The target is a phage tail protein, or possibly one domain of it. Its site consists of several strands and neighbouring loops, with a mixture of hydrophobic, polar and charged side chains.

Target sequence: MSFSINRTVSVLRTTDTGIPLSPESEDISLTFKVSGLTISEAGNMAVVMVSADAGATYQFFENANIADPSVTSLEGAEKYIRTTSKYQ

The starting binder is an antibody Fv: VH: QVQLQQWGAGLLKPSETLSLTCAVYGVSLSNYSWYWIRQPPGKGLEWIGEIRQSGSINYNPSLKSRVTISVDTSKNQFSLKLSSVTAADTAVYYCARAKYLSGGSYFNAFAIWGQGTMVTVSS VL: DIQMTQSPSSLSASVGDRVTITCRASQSIDSDLNWYQQKPGKAPKLLIYAAYYLQSGVPSRFSGSGSGTDFTLTISSLQPEDFATYYCQQYDWFRYTFGQGTKLEIK

Predicted complex (target, then binder):
């Protein structure tokens, strides 16, 4: 499963000769999915993947903390992550 | 056992470029996320930037125009440059690594620290 | 950026006391809050990560609690080696900010 949010991001730009230009802000749709779940005494974490192309390709985004010990599945982890402040 | 050793010039004049290096022992630099943090004398801590395991580099927006973090994988080292320094950049500078769990997951916490390098910008 | 405000800025306590230090975020950070101890001339030492996990090698008298905006570090029975400055630190999508610190001194 996946979910999407709209975010304003900073886009880094260079000339074709490598000279950096001022960053621009752009509103884009980011699609997230949970691809893994680690449960241990030292911490519970979801592997969150992100797509900027509507789910056509995904890259690793972050390890997200799972503070709810009842979360034991990828679907449960995705539901949990969607409710956290960072993914609103 | 993972150890971080850092070095660089400790005394700079205004407008010079600060340059620090952190050498990583015990693990490959490419497998982890690394950070630079600073602390002005008698004051709190400020995050400068990071290089993520993915290769992504992110900077504190307040410093972004002056800061560069780079990696030398052949030497297992990463570096900090801060251009156009002023007295406000006087601080102890630390390199650090993220808190990792077995299996390679990590928290965005600074678990392993270098010894610190005092950098003074004179007037 | 998210502002982190620690309370108190300093306090005096005696060995054996229960000590509570608080950290408030300007907006919700869920449980992405870490605590550090720093002694003079030394690098900070991670105590607690993700609000309540104890870093390995840290004594069980240290504990963390809270979520959202309000977080607490508790030392259940203060020891001589616990006199230090304590910092909280938040993480929010590639941004890290620290509280201003709480200095814990011998009474």
């Amino acid at each position: 499963m996946s979910f999407s949010i709209n975010r304003t991001v900073s886009v880094l730009r260079t000339t074709d000769t490598g000279i950096p230009l001022s960053p621009e802000s752009e509103d884009i749709s980011l699609t997230f999915k949970v691809s893994g779940l680690t449960i241990s005494e030292a911490g519970n974490m979801a592997v969150v993947m992100v797509s900027a192309d509507a789910g056509a390709t995904y890259q690793f985004f972050e390890n997200a903390n799972i503070a709810d010990p009842s979360v034991t599945s990828l679907e449960g982890a995705e539901k949990y992550i969607r409710t956290t402040s960072k993914y609103q | 056992q993972v150890q971080l050793q850092q070095w660089g010039a400790g005394l700079l004049k205004p407008s010079e470029t600060l340059s620090l290096t952190c050498a990583v022992y015990g693990v490959s630099l490419s497998n982890y996320s690394w950070y630079w943090i600073r602390q002005p004398p008698g004051k709190g801590l400020e995050w400068i930037g990071e290089i993520r395991q993915s290769g992504s580099i992110n900077y504190n927006p307040s410093l972004k125009s002056r800061v560069t973090i780079s990696v030398d994988t052949s030497k297992n080292q990463f570096s900090l440059k801060l251009s156009s320094v002023t007295a406000a950049d006087t601080a102890v500078y630390y390199c650090a690594r993220a808190k990792y769990l077995s299996g390679g997951s990590y928290f965005n916490a600074f678990a392993i620290w270098g010894q610190g390098t005092m950098v003074t910008v004179s007037s | 950026d998210i502002q982190m405000t620690q309370s108190p800025s300093s306090l005096s306590a005696s060995v054996g006391d229960r000590v509570t230090i608080t950290c408030r975020a300007s907006q919700s950070i869920d449980s992405d809050l870490n605590w550090y101890q720093q002694k003079p001339g030394k690098a900070p030492k991670l105590l607690i990560y993700a609000a309540y996990y104890l870093q390995s090698g840290v004594p069980s008298r240290f504990s963390g609690s809270g979520s959202g905006t309000d977080f607490t570090l508790t030392i259940s029975s203060l020891q001589p080696e616990d006199f230090a400055t304590y910092y909280c630190q938040q993480y929010d999508w590639f941004r890290y900010t620290f509280g201003q610190g709480t200095k814990l001194e011998i009474k």

Numbering runs sequentially along each chain. All structures and outcomes here come from computation, and none has been measured.

## Design 1

If the binder takes on VH S105T/F107I and VL D92F, its predicted engagement with the target is enhanced. The pose shifts: VH T105 trades a hydrogen bond to target T38 for one to N63 and packs against V47 and F60, while VH I107 stays against target M45. VL F92 covers target S85 as well as K86. Better packing may explain the gain, though no mutation is isolated. This becomes the current lead.

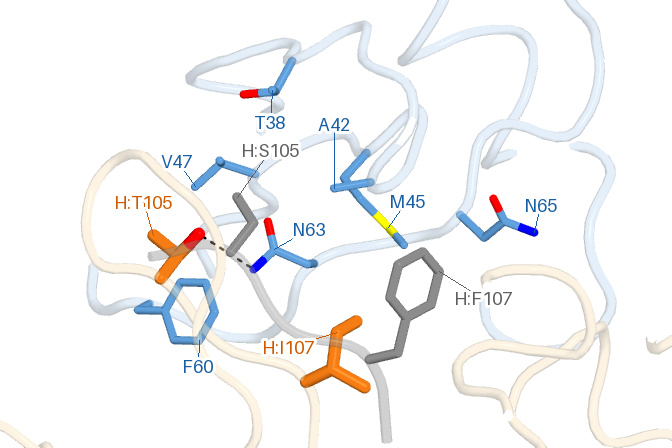
VH S105T/F107I near target T38, M45 and N63, with old side chains gray, new ones orange and target residues blue. Dashes in these pictures mark polar contacts in a single prediction; some don't hold up in repeat predictions, and the text doesn't count them.

## Design 2

The binder is changed by VL S28K/Q55E, and predicted binding improves. VL K28 loses serine's hydrogen bond to target S85, and VL position 55 makes no lasting contact either way. The benefit may be indirect, since VL W93 now also reaches target I5 and L30. Both mutations are carried forward.

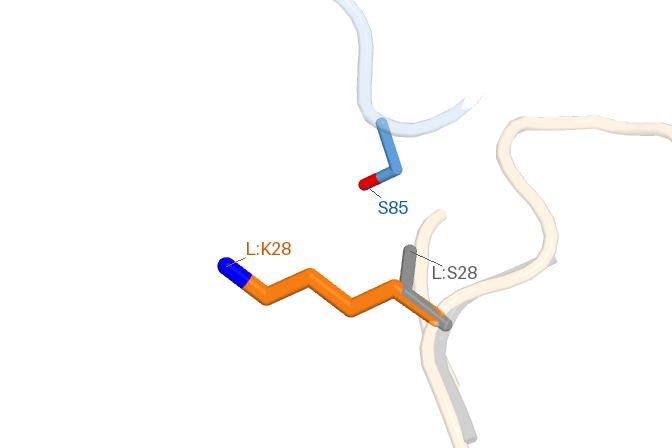
VL S28K beside target S85.

## Design 3

VL W93I/F94L reads as a large loss for predicted binding. In the current lead, VL W93 lies against target I5, R7, L30, F61 and K86, and VL F94 also meets target F61. The variant has no reliable pose, suggesting that smaller aliphatic side chains cannot replace this pair of rings.

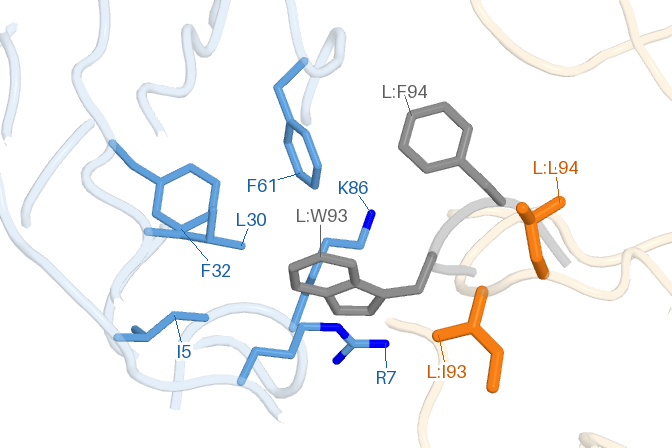
VL W93I/F94L laid onto the earlier pose, near target I5, R7, F61 and K86.

## Design 4

Once VL S31G is introduced, the binder is predicted to bind more weakly. Glycine removes the hydroxyl and the hydrogen bond to target N65, and VL F92 slips off target S85. That polar link probably helps position the loop, which glycine may also make more flexible.

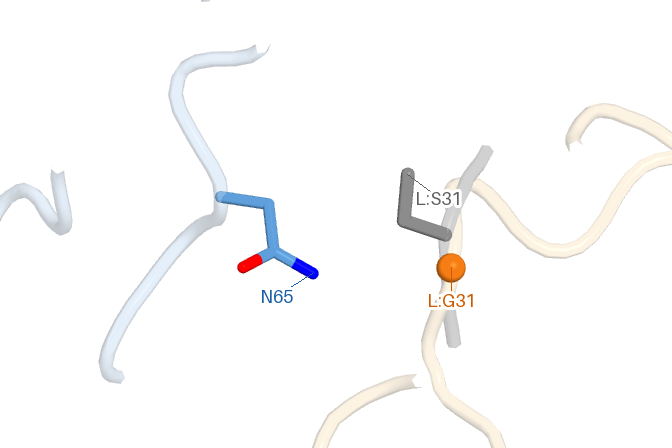
VL S31G beside target N65.

## Design 5

With VH I107T and VL K28S/E55Q, computed affinity seems about the same as the current lead's. VH T107 gives up packing against target M45, while VL S28 regains its hydrogen bond to target S85 and VH T105 picks up target V47. These changes may offset one another, and the current lead stays.

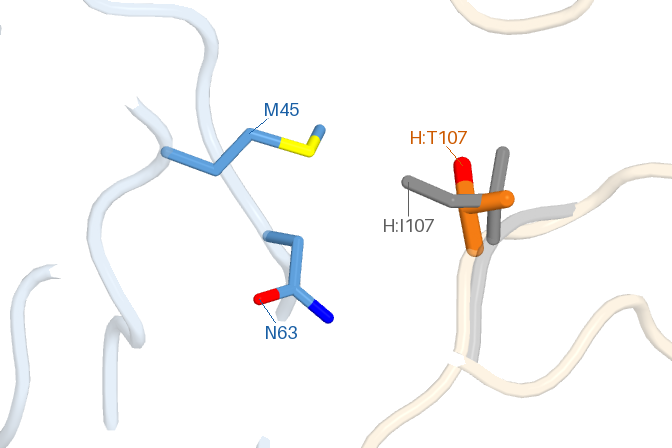
VH I107T near target M45 and N63.

## Design 6

As for VH L101N/Y106F with VL Y52F, the modelled binder ends up binding worse. VH N101 loses leucine's contact with target N63, whereas VH F106 keeps tyrosine's contacts. VL F52 only grazes target N65, which also loses its hydrogen bond to VL S31. A looser hold on these two asparagines is a plausible cause.

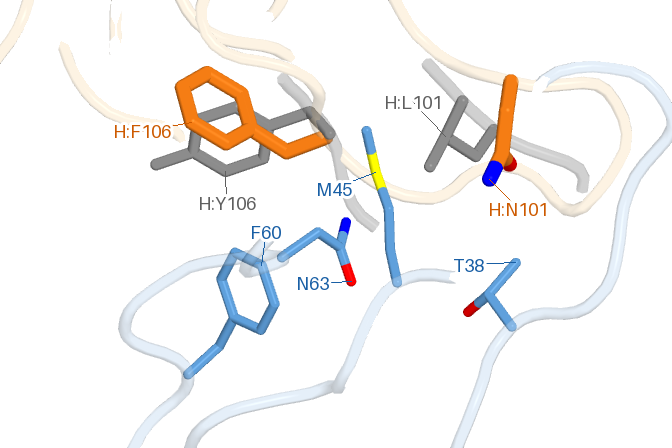
VH L101N/Y106F near target T38, F60 and N63.

## Design 7

If the binder takes on VL D32Y/F92E/W93E, its engagement is expected to be severely impaired. No dependable pose emerges. The mutations remove the salt bridge from VL D32 to target K86 and both rings that lie against that lysine. Glutamates could complement its charge, but probably suit the adjoining hydrophobic patch poorly.

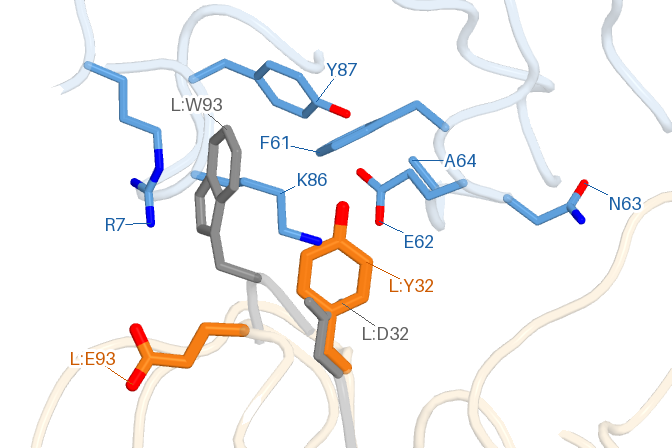
VL D32Y/W93E laid onto the earlier pose, near target F61, E62 and K86.

## Design 8

The binder is changed by VH Y106F and VL F92L, and weaker predicted binding follows. VH F106 still touches target F60 and bonds to N63 through its own backbone, which needs no hydroxyl. VL L92 keeps target K86 but loses S85. A flat ring may cover this loop better, although either mutation could be responsible.

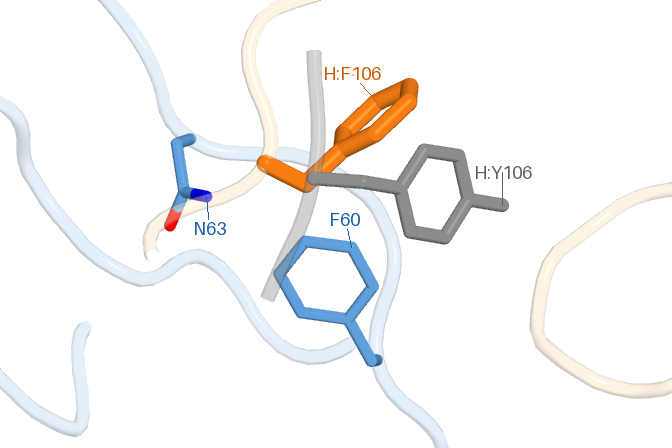
VH Y106F beside target F60 and N63.

## Design 9

VL D30N/Y53F/F92I amounts to a loss for modelled binding, and the pose changes. VL N30 leaves target T84, S85 and K86 for S2, VL F53 moves from the surface around target A42 and N65 to R82, and VL I92 has no stable contact. Modest chemical changes, taken together, appear enough to dislodge the original arrangement.

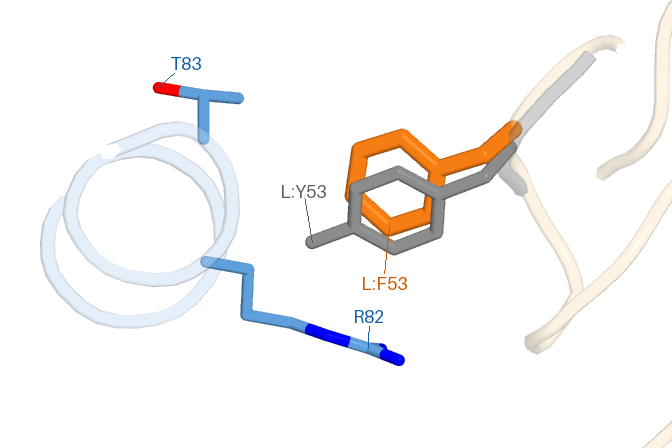
VL Y53F near target R82 and T83, with the old binder laid onto the new pose.

## Design 10

Once VH L101F/Y106R and VL A50F are introduced, predicted binding is neither appreciably tighter nor weaker. VH F101 settles against target A42 and M45, and VL F50 against target M45 and N65. However, VH R106 loses target F60, and VL Y53 loses target M45 and its hydrogen bond to N65. New contacts seem merely to replace old ones, and the mutations are not kept.

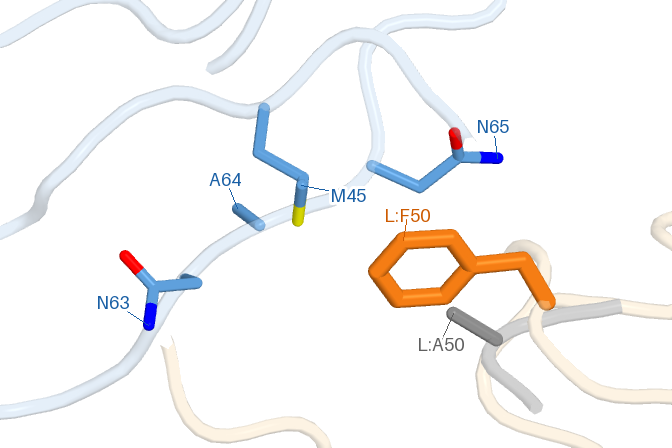
VL A50F near target M45 and N65.

## Design 11

Seemingly, the VL Y53M variant's computed affinity roughly matches the current lead's. Methionine preserves packing against target A42, G43 and M45, although the hydrogen bonds from VL Y53 and S31 to target N65 disappear. Covering this surface may therefore matter more at VL position 53 than hydrogen bonding. The current lead retains tyrosine.

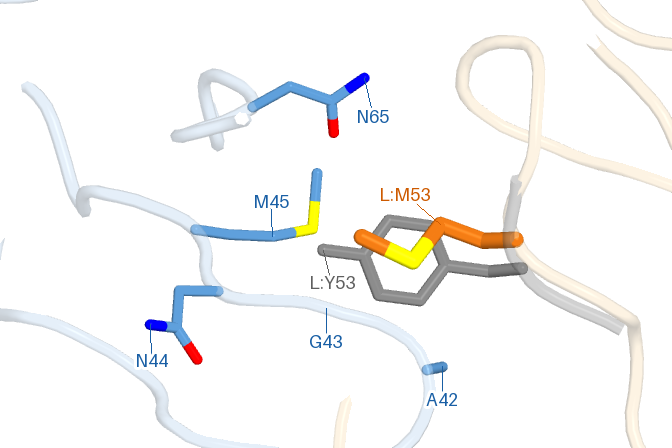
VL Y53M near target A42, G43, M45 and N65.

## Design 12

As for VH L101Q with VL D30V/S31H, predicted binding ends up far worse, with no trustworthy pose. In the current lead, VL D30 hydrogen-bonds to target S85 and to the backbone of S85 and K86, which valine's side chain cannot do. VL H31 may also crowd target N65, and VH Q101 replaces a leucine resting on target N63. Their separate costs are unknown.

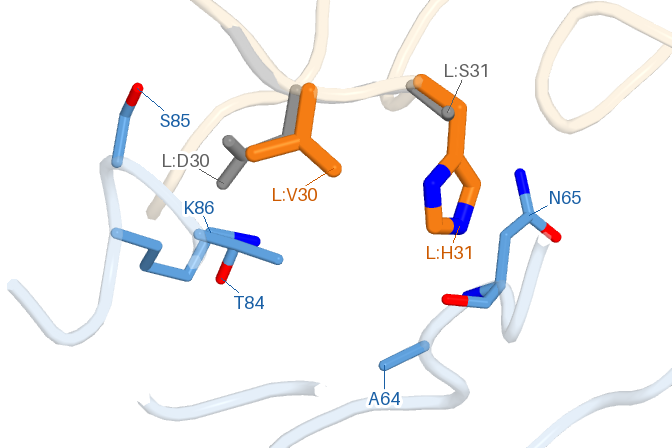
VL D30V/S31H laid onto the earlier pose, near target N65, S85 and K86.

## Design 13

If the binder takes on VL S31T, its engagement is predicted to strengthen. Threonine keeps the hydrogen bond to target N65 that glycine loses. Nearby, VL Y52 gains a hydrogen bond to target N65 and contact with A67, while VL Y49 packs against target A42. The added methyl group may steady these neighbours. This becomes the current lead.

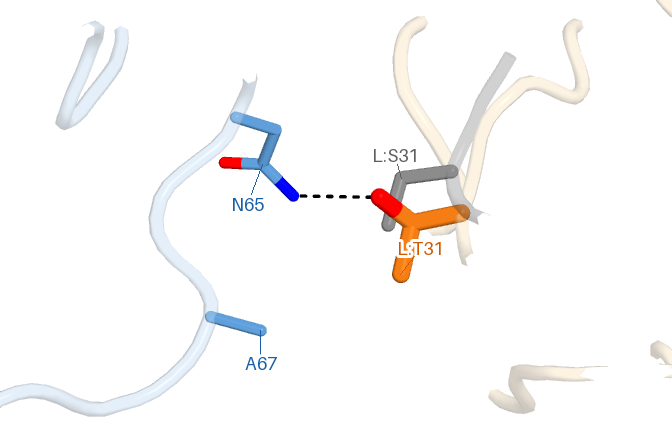
VL S31T near target N65 and A67.

## Design 14

The binder is changed by VH Y106Q and VL Y53P, and predicted binding falls sharply. VH Q106 keeps its backbone bond to target N63 but loses F60. Of tyrosine's broad footprint, VL P53 retains only target A42, and VL Y49, A50 and Y52 lose interactions too. Proline probably covers too little surface and may distort the loop.

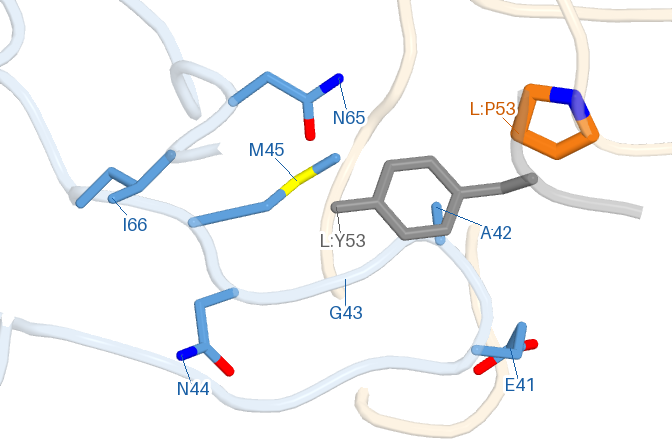
VL Y53P near target A42, N44, M45 and N65.

## Design 15

VH T105S/I107F with VL F94G stands as a large loss for computed binding. The VH reversions recover their starting contacts, including the hydrogen bond to target T38. VL G94 abandons target F61, VL W93 loses target I5, and VL Y53 loses packing against target M45 and N65. The missing VL ring is a likely contributor, but the reversions may share the cost.

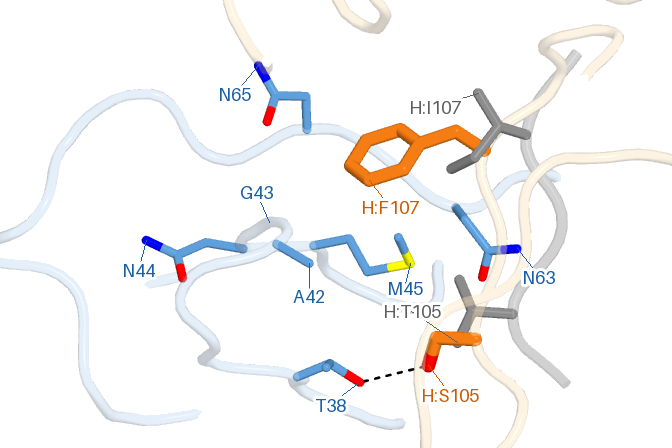
VH T105S/I107F near target T38, G43, M45 and N65.

## Design 16

Once VL K28S/W93F is introduced, the Fv is expected to be a weaker binder. VL S28 restores its hydrogen bond to target S85, but VL F93 holds none of tryptophan's contacts, including a hydrogen bond to the target K86 backbone. The indole's size and NH group both seem useful, beyond aromatic character alone.

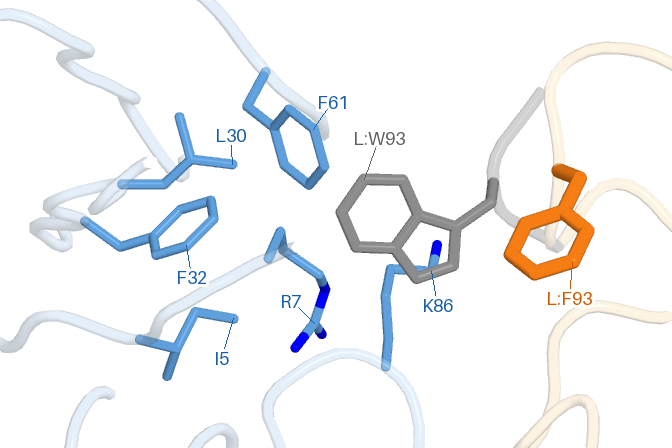
VL W93F near target I5, R7, L30, F61 and K86.

## Design 17

With VH L101I and VL Y49M/Y53L, modelled affinity appears far lower than the current lead's. VH I101 and VL M49 both leave target A42, whose backbone loses its hydrogen bond to VL Y49. VL L53 touches only target A42. Branched leucine may lack the reach of methionine there, though its effect is not isolated.

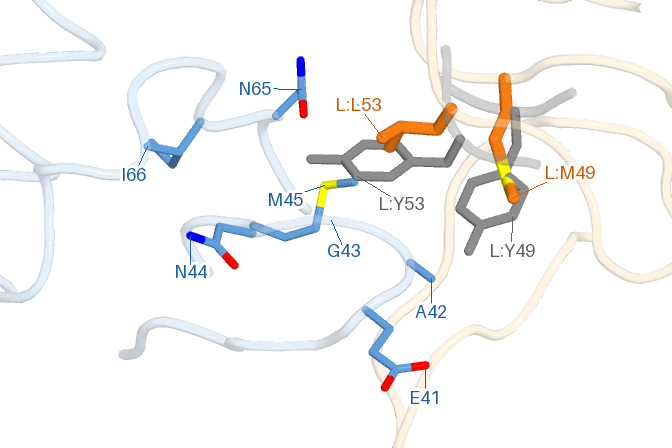
VL Y49M/Y53L near target A42, G43, M45 and N65.

## Design 18

As for VH Y106F with VL F92M, the binder ends up with poorer predicted binding. Both positions keep their contacts, and VL M92 even adds a backbone hydrogen bond to target K86, so local contacts do not explain the result. The cause may lie next door, where VL W93 loses target I5, L30 and its bond to the K86 backbone.

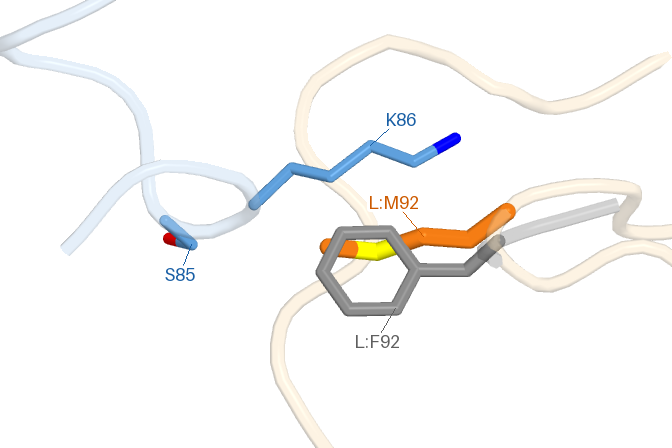
VL F92M beside target S85 and K86.

## The resulting binder

Design 13 is the best overall, with far better predicted binding than the start. It carries VH S105T/F107I and VL S28K/S31T/Q55E/D92F.

Its sequence: VH: QVQLQQWGAGLLKPSETLSLTCAVYGVSLSNYSWYWIRQPPGKGLEWIGEIRQSGSINYNPSLKSRVTISVDTSKNQFSLKLSSVTAADTAVYYCARAKYLSGGTYINAFAIWGQGTMVTVSS VL: DIQMTQSPSSLSASVGDRVTITCRASQKIDTDLNWYQQKPGKAPKLLIYAAYYLESGVPSRFSGSGSGTDFTLTISSLQPEDFATYYCQQYFWFRYTFGQGTKLEIK

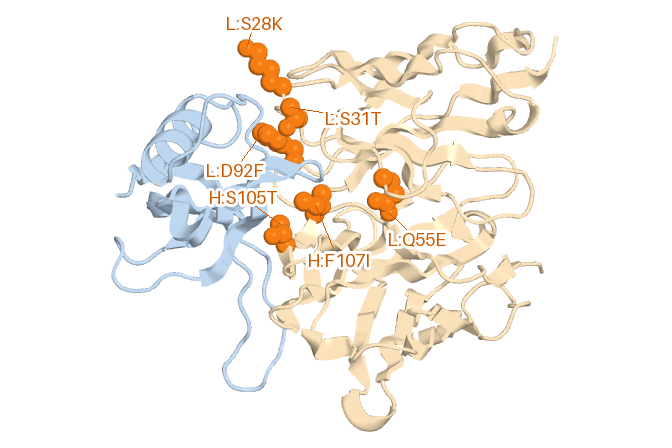
The whole final complex, with the target pale blue, the binder pale orange and side chains that differ from the start as orange spheres.

The predictions favor an aromatic cluster in the third VL loop: W93 against target I5, R7, L30 and F61, F94 against target F61, and F92 over target S85 and K86. That target loop also takes acidic partners, with VL D30 bonding to its backbone and VL D32 pairing with its lysine.

Around target N65, they favor a small hydroxyl-bearing residue at VL position 31, preferably threonine. VL Y49 and Y52 supply further hydrogen bonds, and VL position 53 suits tyrosine or methionine, which span target A42 to M45. VH T105, Y106 and I107 cover target M45, F60 and N63, and this loop tolerates some substitution.

The predictions argue against glycine at VL position 31 and against combinations that shrink or charge the aromatic cluster, remove the VL aspartates at positions 30 and 32, or shorten the reach of VL position 53.